Scientist: The surface this nanobody covers is mostly helical, with hydrophobic side chains set among polar and charged ones. It belongs to 30S ribosomal protein S15 from Phytoplasma.

The target sequence is: MALNKEQKRKILEQYDANLINTGSNKVQFNLLNVDIEILSCHVKKHPGDFQAKRSLMMKLNRLKNIKEML

The starting nanobody is: EVQLVESGGGLVQPGGSLRLSCAASGFTFSSNFMSWVRQAPGKGLEWIGVIFNKGGANYNPSLKSLVTISRDNSKNTLYLQMNSLRAEDTATYYCARDDGSSLLGLRDGMDIWGQGTTVTVSS

Backbone model:
Amino acid sequence: MALNKEQKRKILEQYDANLINTGSNKVQFNLLNVDIEILSCHVKKHPGDFQAKRSLMMKLNRLKNIKEML
Amino acid sequence: EVQLVESGGGLVQPGGSLRLSCAASGFTFSSNFMSWVRQAPGKGLEWIGVIFNKGGANYNPSLKSLVTISRDNSKNTLYLQMNSLRAEDTATYYCARDDGSSLLGLRDGMDIWGQGTTVTVSS
């Protein structure tokens, strides 16, 4: 379950538009946090969806890597 | 230095309520998922739940009706509200910084832990 364009824009407005010009890493971090929360809800409801679990694992690893660059 | 300090434990009667606090320092609290874990005497660790950066939470299903996790990012503080406490809820309660591995049922992603606070439920 991925965020659409409108959802991404709304999130950016809430997380701080002033950070757009300082780094895509902060923006990516904020978007990824929301994406992970939504995907975790799906995984909880559908524990047999192994593709979703794999996607969640990959997103968590990416979050970890981005956090180290902030 | 990175530090987590739990407080609010103590003796409470069955059916009572208690709120635990976890004060965080030395890292950007608002950028990190946080978990509560407990350990009853003579038993293993039991994961309670994880809270996302903005305050949504994912709970252990067996404890969901008993607990509420919240956070105040302006105070760098994590909370655990417990209601309708029973003798089996007697345990040491820990807060931990969580890289999100708990969402997959894993515990090895909790890298920093507090010293714990003890809750005793006894008549």

Numbering runs sequentially along each chain, without an antibody scheme. How are swaps judged?

Colleague: Every structure and binding outcome here is a computer prediction, not a measurement. Each variant is made from the best design so far, the template, and compared with it.

Scientist: The binder's N58, in CDR2, only grazes target S40 and K44. What does N58Q do?

Colleague: It is predicted to bind better and becomes the template. Q58 rests against S40 and hydrogen-bonds to it, probably because the extra methylene brings the amide within reach.

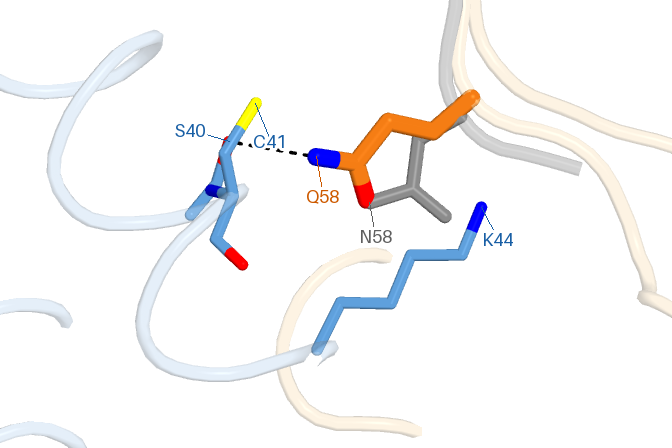
N58Q beside target S40, C41 and K44, with the old side chain gray, the new one orange and target residues blue. Each close-up shows one of several predicted models, with close polar atoms joined by dashes; a bond that most other predictions lack is treated as absent in the text.

Scientist: In CDR3, L104 nestles against target K53, L56, M57 and L60. What about L104D?

Colleague: That is expected to hurt badly, and the binder has no reliable placement. Aspartate likely pays heavily for burying its charge on a largely hydrophobic patch, even with a lysine nearby.

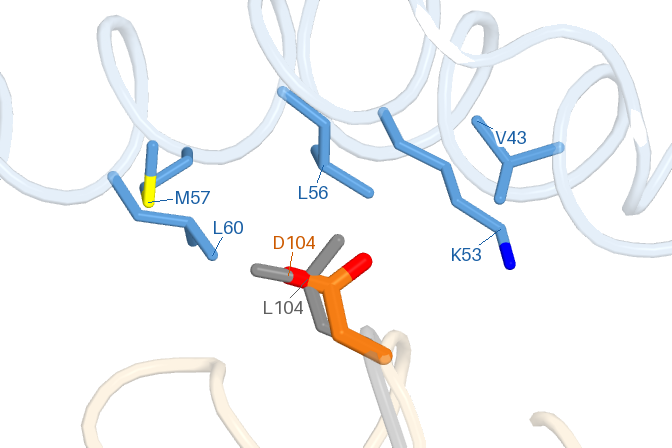
L104D overlaid on the template's pose, with target V43, K53, L56, M57 and L60.

Scientist: F52 in CDR2 lies against target E37. How does F52Y fare?

Colleague: It is predicted to bind far worse, with no dependable docking. Tyrosine adds only a hydroxyl, so the ring's tip may lack room or a polar partner.

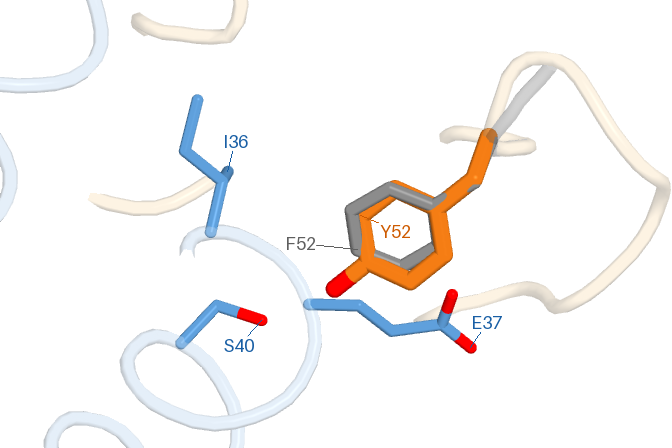
F52Y overlaid on the template's pose, with target I36, E37 and S40.

Scientist: And Y59W, where the CDR2 tyrosine just brushes target K44?

Colleague: The swap is computed to be strongly unfavorable, leaving the binding geometry uncertain. That faint contact explains little, though the larger ring might disturb the nanobody itself.

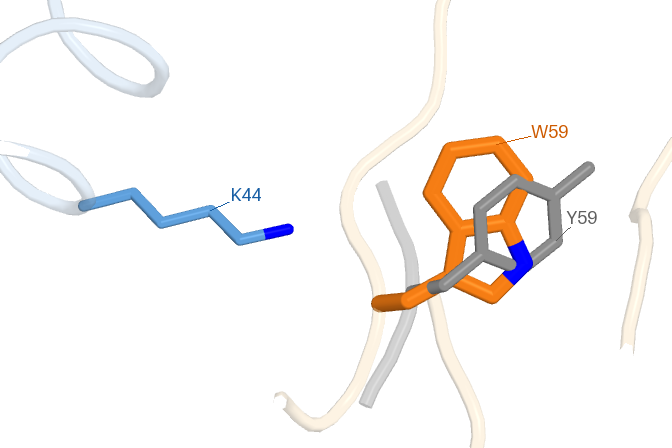
Y59W with target K44.

Scientist: What if Q58L replaces the glutamine that hydrogen-bonds to target S40?

Colleague: This variant is expected to be a much weaker binder. No trustworthy complex emerges. Leucine's side chain cannot hydrogen-bond, which plausibly matters opposite a serine.

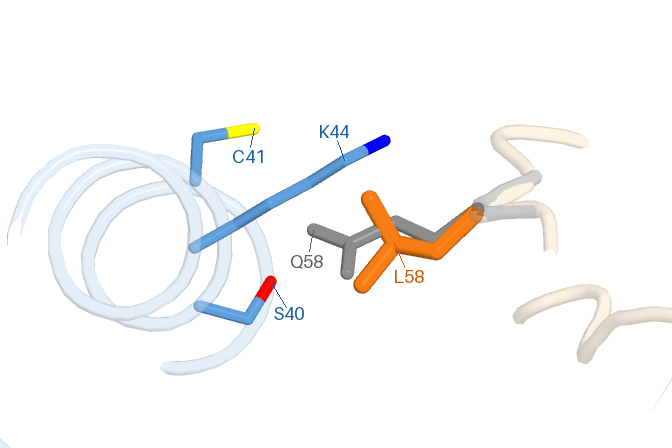
Q58L overlaid on the template's pose, with target S40, C41 and K44.

Scientist: Q58T+D99M changes that same glutamine and a CDR3 aspartate that skims target L60. What happens?

Colleague: Together they are predicted to diminish binding sharply, and the placement becomes unreliable. Threonine may be too short to reach S40, or the aspartate may support CDR3, but the effects cannot be separated.

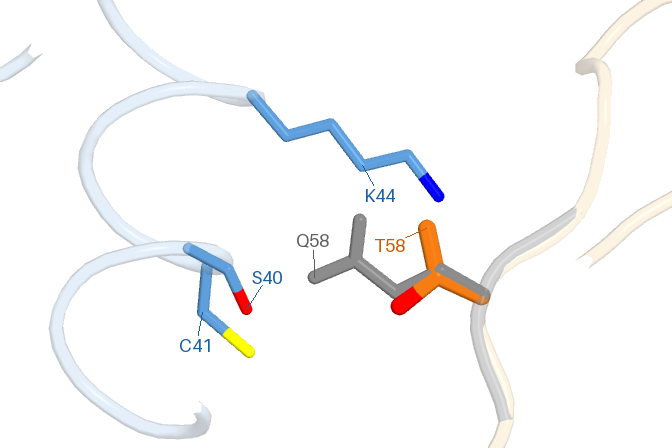
Q58T from the paired swap, overlaid on the template's pose, with target S40, C41 and K44.

Scientist: Over in CDR1, N32 hydrogen-bonds to target K67. What comes of N32Q?

Colleague: It is predicted to bind worse. Q32 still bonds to K67, so the contacts do not explain the decline. Perhaps the longer side chain costs more to hold still.

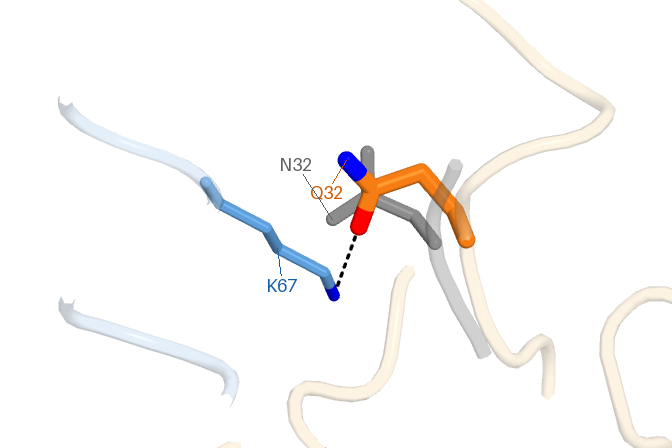
N32Q with target K67.

Scientist: And N32Y, at that same partner of target K67?

Colleague: Binding is predicted to be far worse, with no convincing arrangement of the two chains. Both results suggest that this position suits a compact polar residue, and the template keeps asparagine.

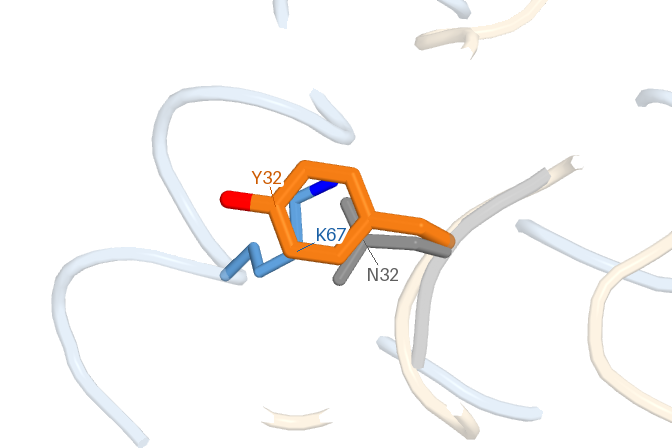
N32Y overlaid on the template's pose, with target K67.

Scientist: Next door in CDR1, S31 touches target F29. What does S31I bring?

Colleague: It is expected to help, and it joins Q58 in the template. I31 contacts both F29 and K67. A larger hydrophobic group probably fits the aromatic ring and the lysine's carbon chain better than serine does.

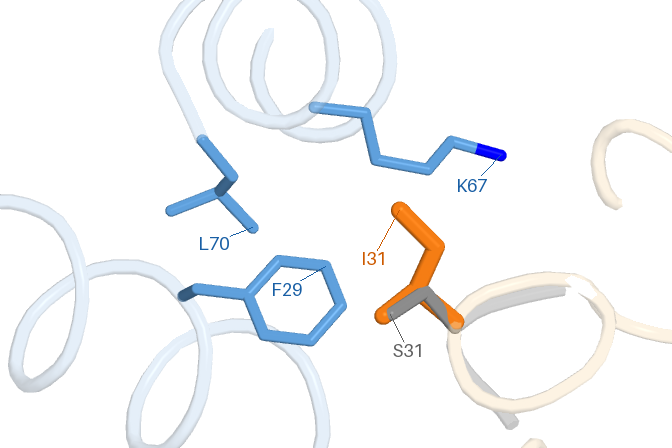
S31I with target F29, K67 and L70.

Scientist: Back at the binder's Q58, with its bond to target S40, how does Q58H compare?

Colleague: It is predicted to bind about equally well, so glutamine stays. H58 keeps the hydrogen bond and packing with S40 and also meets target C41. The shared bond seems to matter more than the added contact.

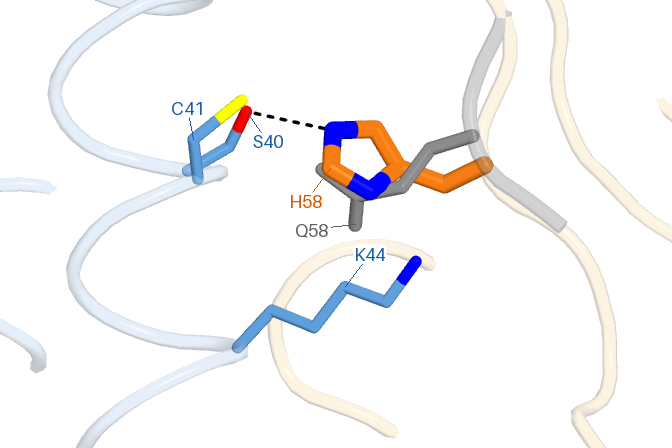
Q58H with target S40, C41 and K44.

Scientist: G100 in CDR3 makes only glancing contact with target L60. What about G100Y?

Colleague: That is computed to be highly unfavorable, and the binder's position is unresolved. There may be no space for a ring, or the loop may need backbone angles that glycine adopts easily.

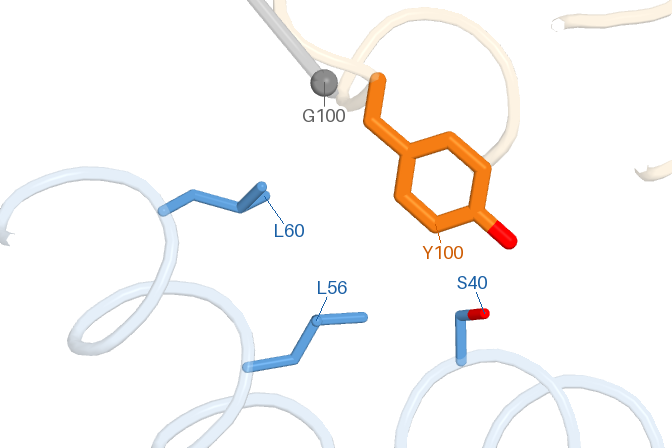
G100Y overlaid on the template's pose, with target S40, L56 and L60.

Scientist: Consider I31L+D108P. I31 sits against target F29 and K67, while D108 in CDR3 has no lasting target contact.

Colleague: The pair is expected to hurt greatly, and it yields no credible docking. Proline could distort CDR3 by restricting its backbone, but this variant cannot assign blame to either swap.

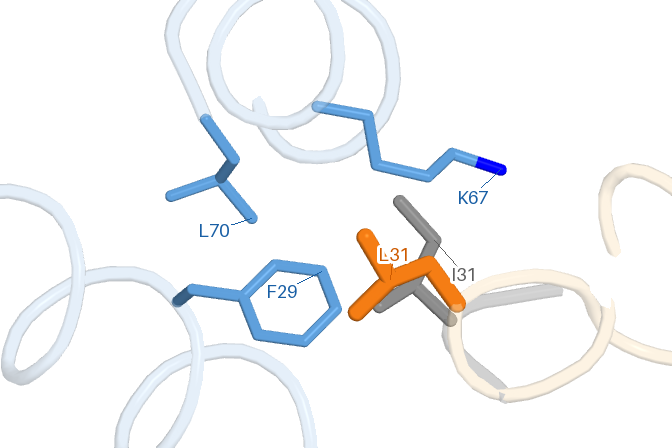
I31L from the paired swap, overlaid on the template's pose, with target F29, K67 and L70.

Scientist: What does G100L do at the glycine that grazes target L60?

Colleague: It is predicted to bind much worse, with the placement in doubt. Since leucine and tyrosine both fare poorly, this position probably needs glycine's small size or flexibility.

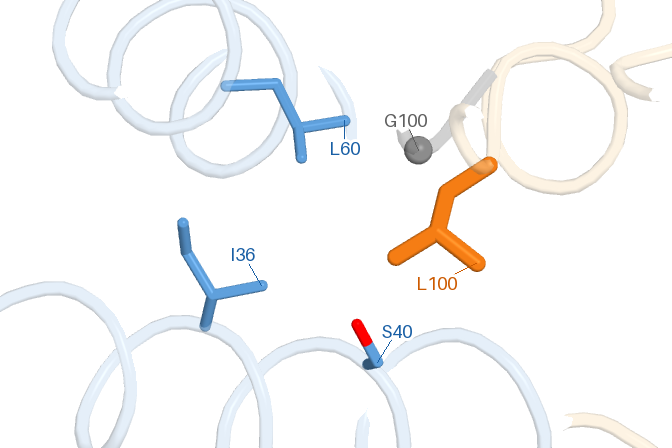
G100L with target I36, S40 and L60.

Scientist: Its CDR3 neighbor S101 also lightly touches target L60. How about S101R?

Colleague: The swap is predicted to diminish binding severely, and no clear binding mode appears. A long, positive side chain might unsettle the loop or be repelled by the target's lysines.

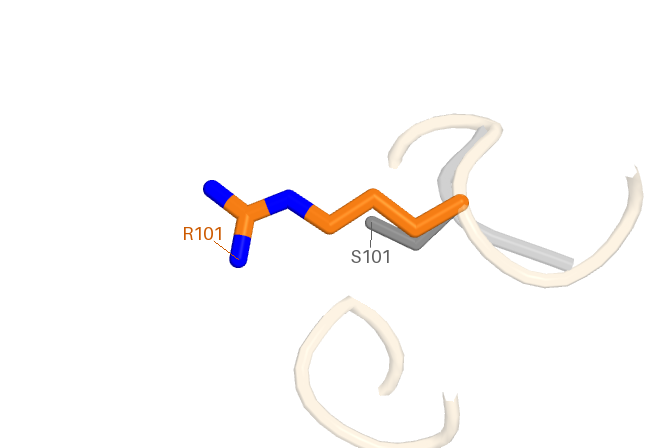
S101R overlaid on the template's pose, with no target residue close enough to draw.

Scientist: L106, also in CDR3, makes no consistent contact with the target. What follows from L106N?

Colleague: The result is expected to be a far weaker binder. N106 has no stable contact either, yet the binder shifts. Its L104 loses target L60, and its framework K64 moves away from the like charge of target K44. Leucine may help shape the loop from within.

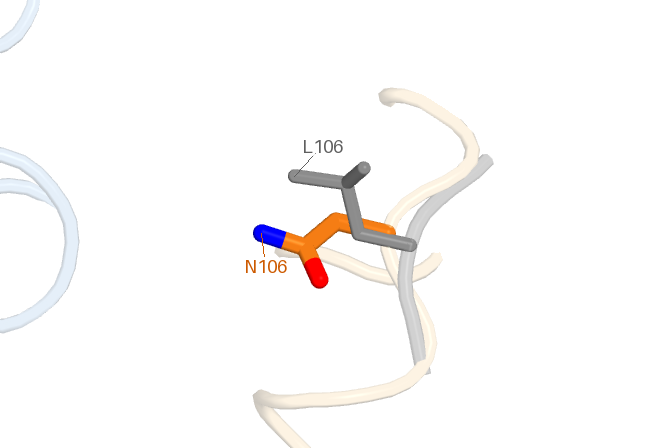
L106N with the old binder overlaid on the new pose and no target residue close enough to draw.

Scientist: I31L+N53V alters the isoleucine against target F29 and K67, plus a CDR2 asparagine that hydrogen-bonds to target N33. What is the outcome?

Colleague: The combination is predicted to boost binding, and both swaps enter the template. L31 keeps F29 and K67 and reaches target L70, while V53 trades the hydrogen bond for packing against F29 and N33. Elsewhere, binder F33 loses target I36, and binder L104 loses target L60. Better hydrophobic cover around F29 may outweigh those losses, though neither swap can be credited alone. Leucine is evidently acceptable here, which casts suspicion on D108P in the earlier pair.

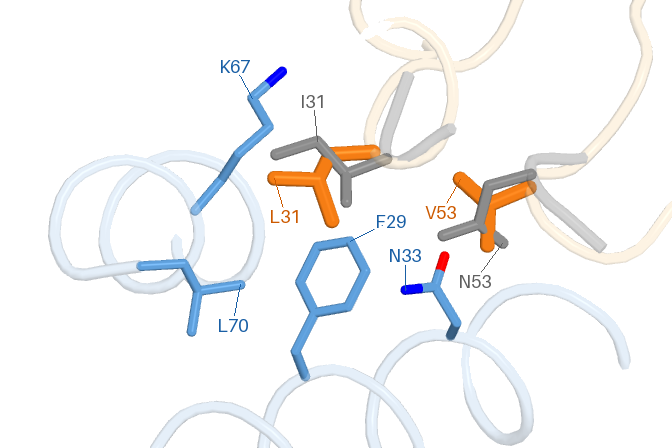
I31L+N53V with target F29, N33, K67 and L70.

Scientist: What about D108A, at the CDR3 aspartate with no regular target partner?

Colleague: It is computed to be very unfavorable. A108 has no persistent contact either, so the interface offers no explanation. The aspartate may stabilize the loop's conformation.

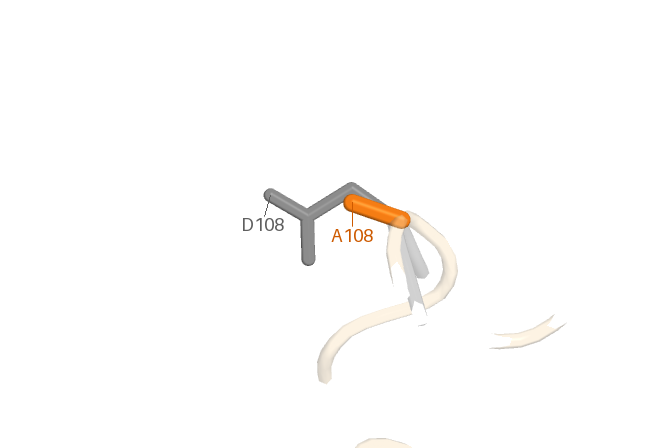
D108A, with no target residue close enough to draw.

Scientist: Which design comes out best overall?

Colleague: The one carrying S31L+N53V+N58Q, which is predicted to bind far better than the start and has a confidently modelled interface.

Its sequence is: EVQLVESGGGLVQPGGSLRLSCAASGFTFSLNFMSWVRQAPGKGLEWIGVIFVKGGAQYNPSLKSLVTISRDNSKNTLYLQMNSLRAEDTATYYCARDDGSSLLGLRDGMDIWGQGTTVTVSS

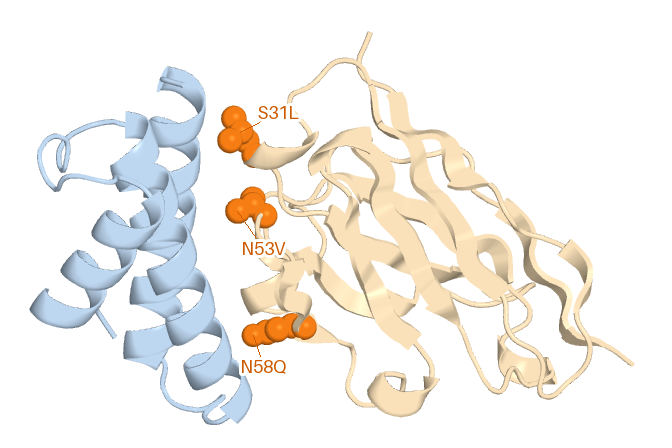
The whole final complex, with the target pale blue, the binder pale orange and side chains that differ from the start as orange spheres.

Scientist: So what does this target want from a binder?

Colleague: The predictions favor hydrophobic cover in two areas. Binder L31 and V53 gather around target F29, with L31 extending to K67 and L70, while binder L104 lies on target K53, L56 and M57. Further packing comes from binder F33 on target L60 and L63, F52 on target E37, K54 on target Y15, and L103 on target S40.

They also favor hydrogen-bonding side chains of suitable length: asparagine at binder position 32 for target K67, and glutamine or histidine at 58 for target S40.

On the binder, they argue against aspartate at 104, leucine at 58, and the larger residues tried at 32, 52, 59, 100 and 101. They favor keeping L106 and D108 too, since these CDR3 residues appear to matter even without a steady hold on the target.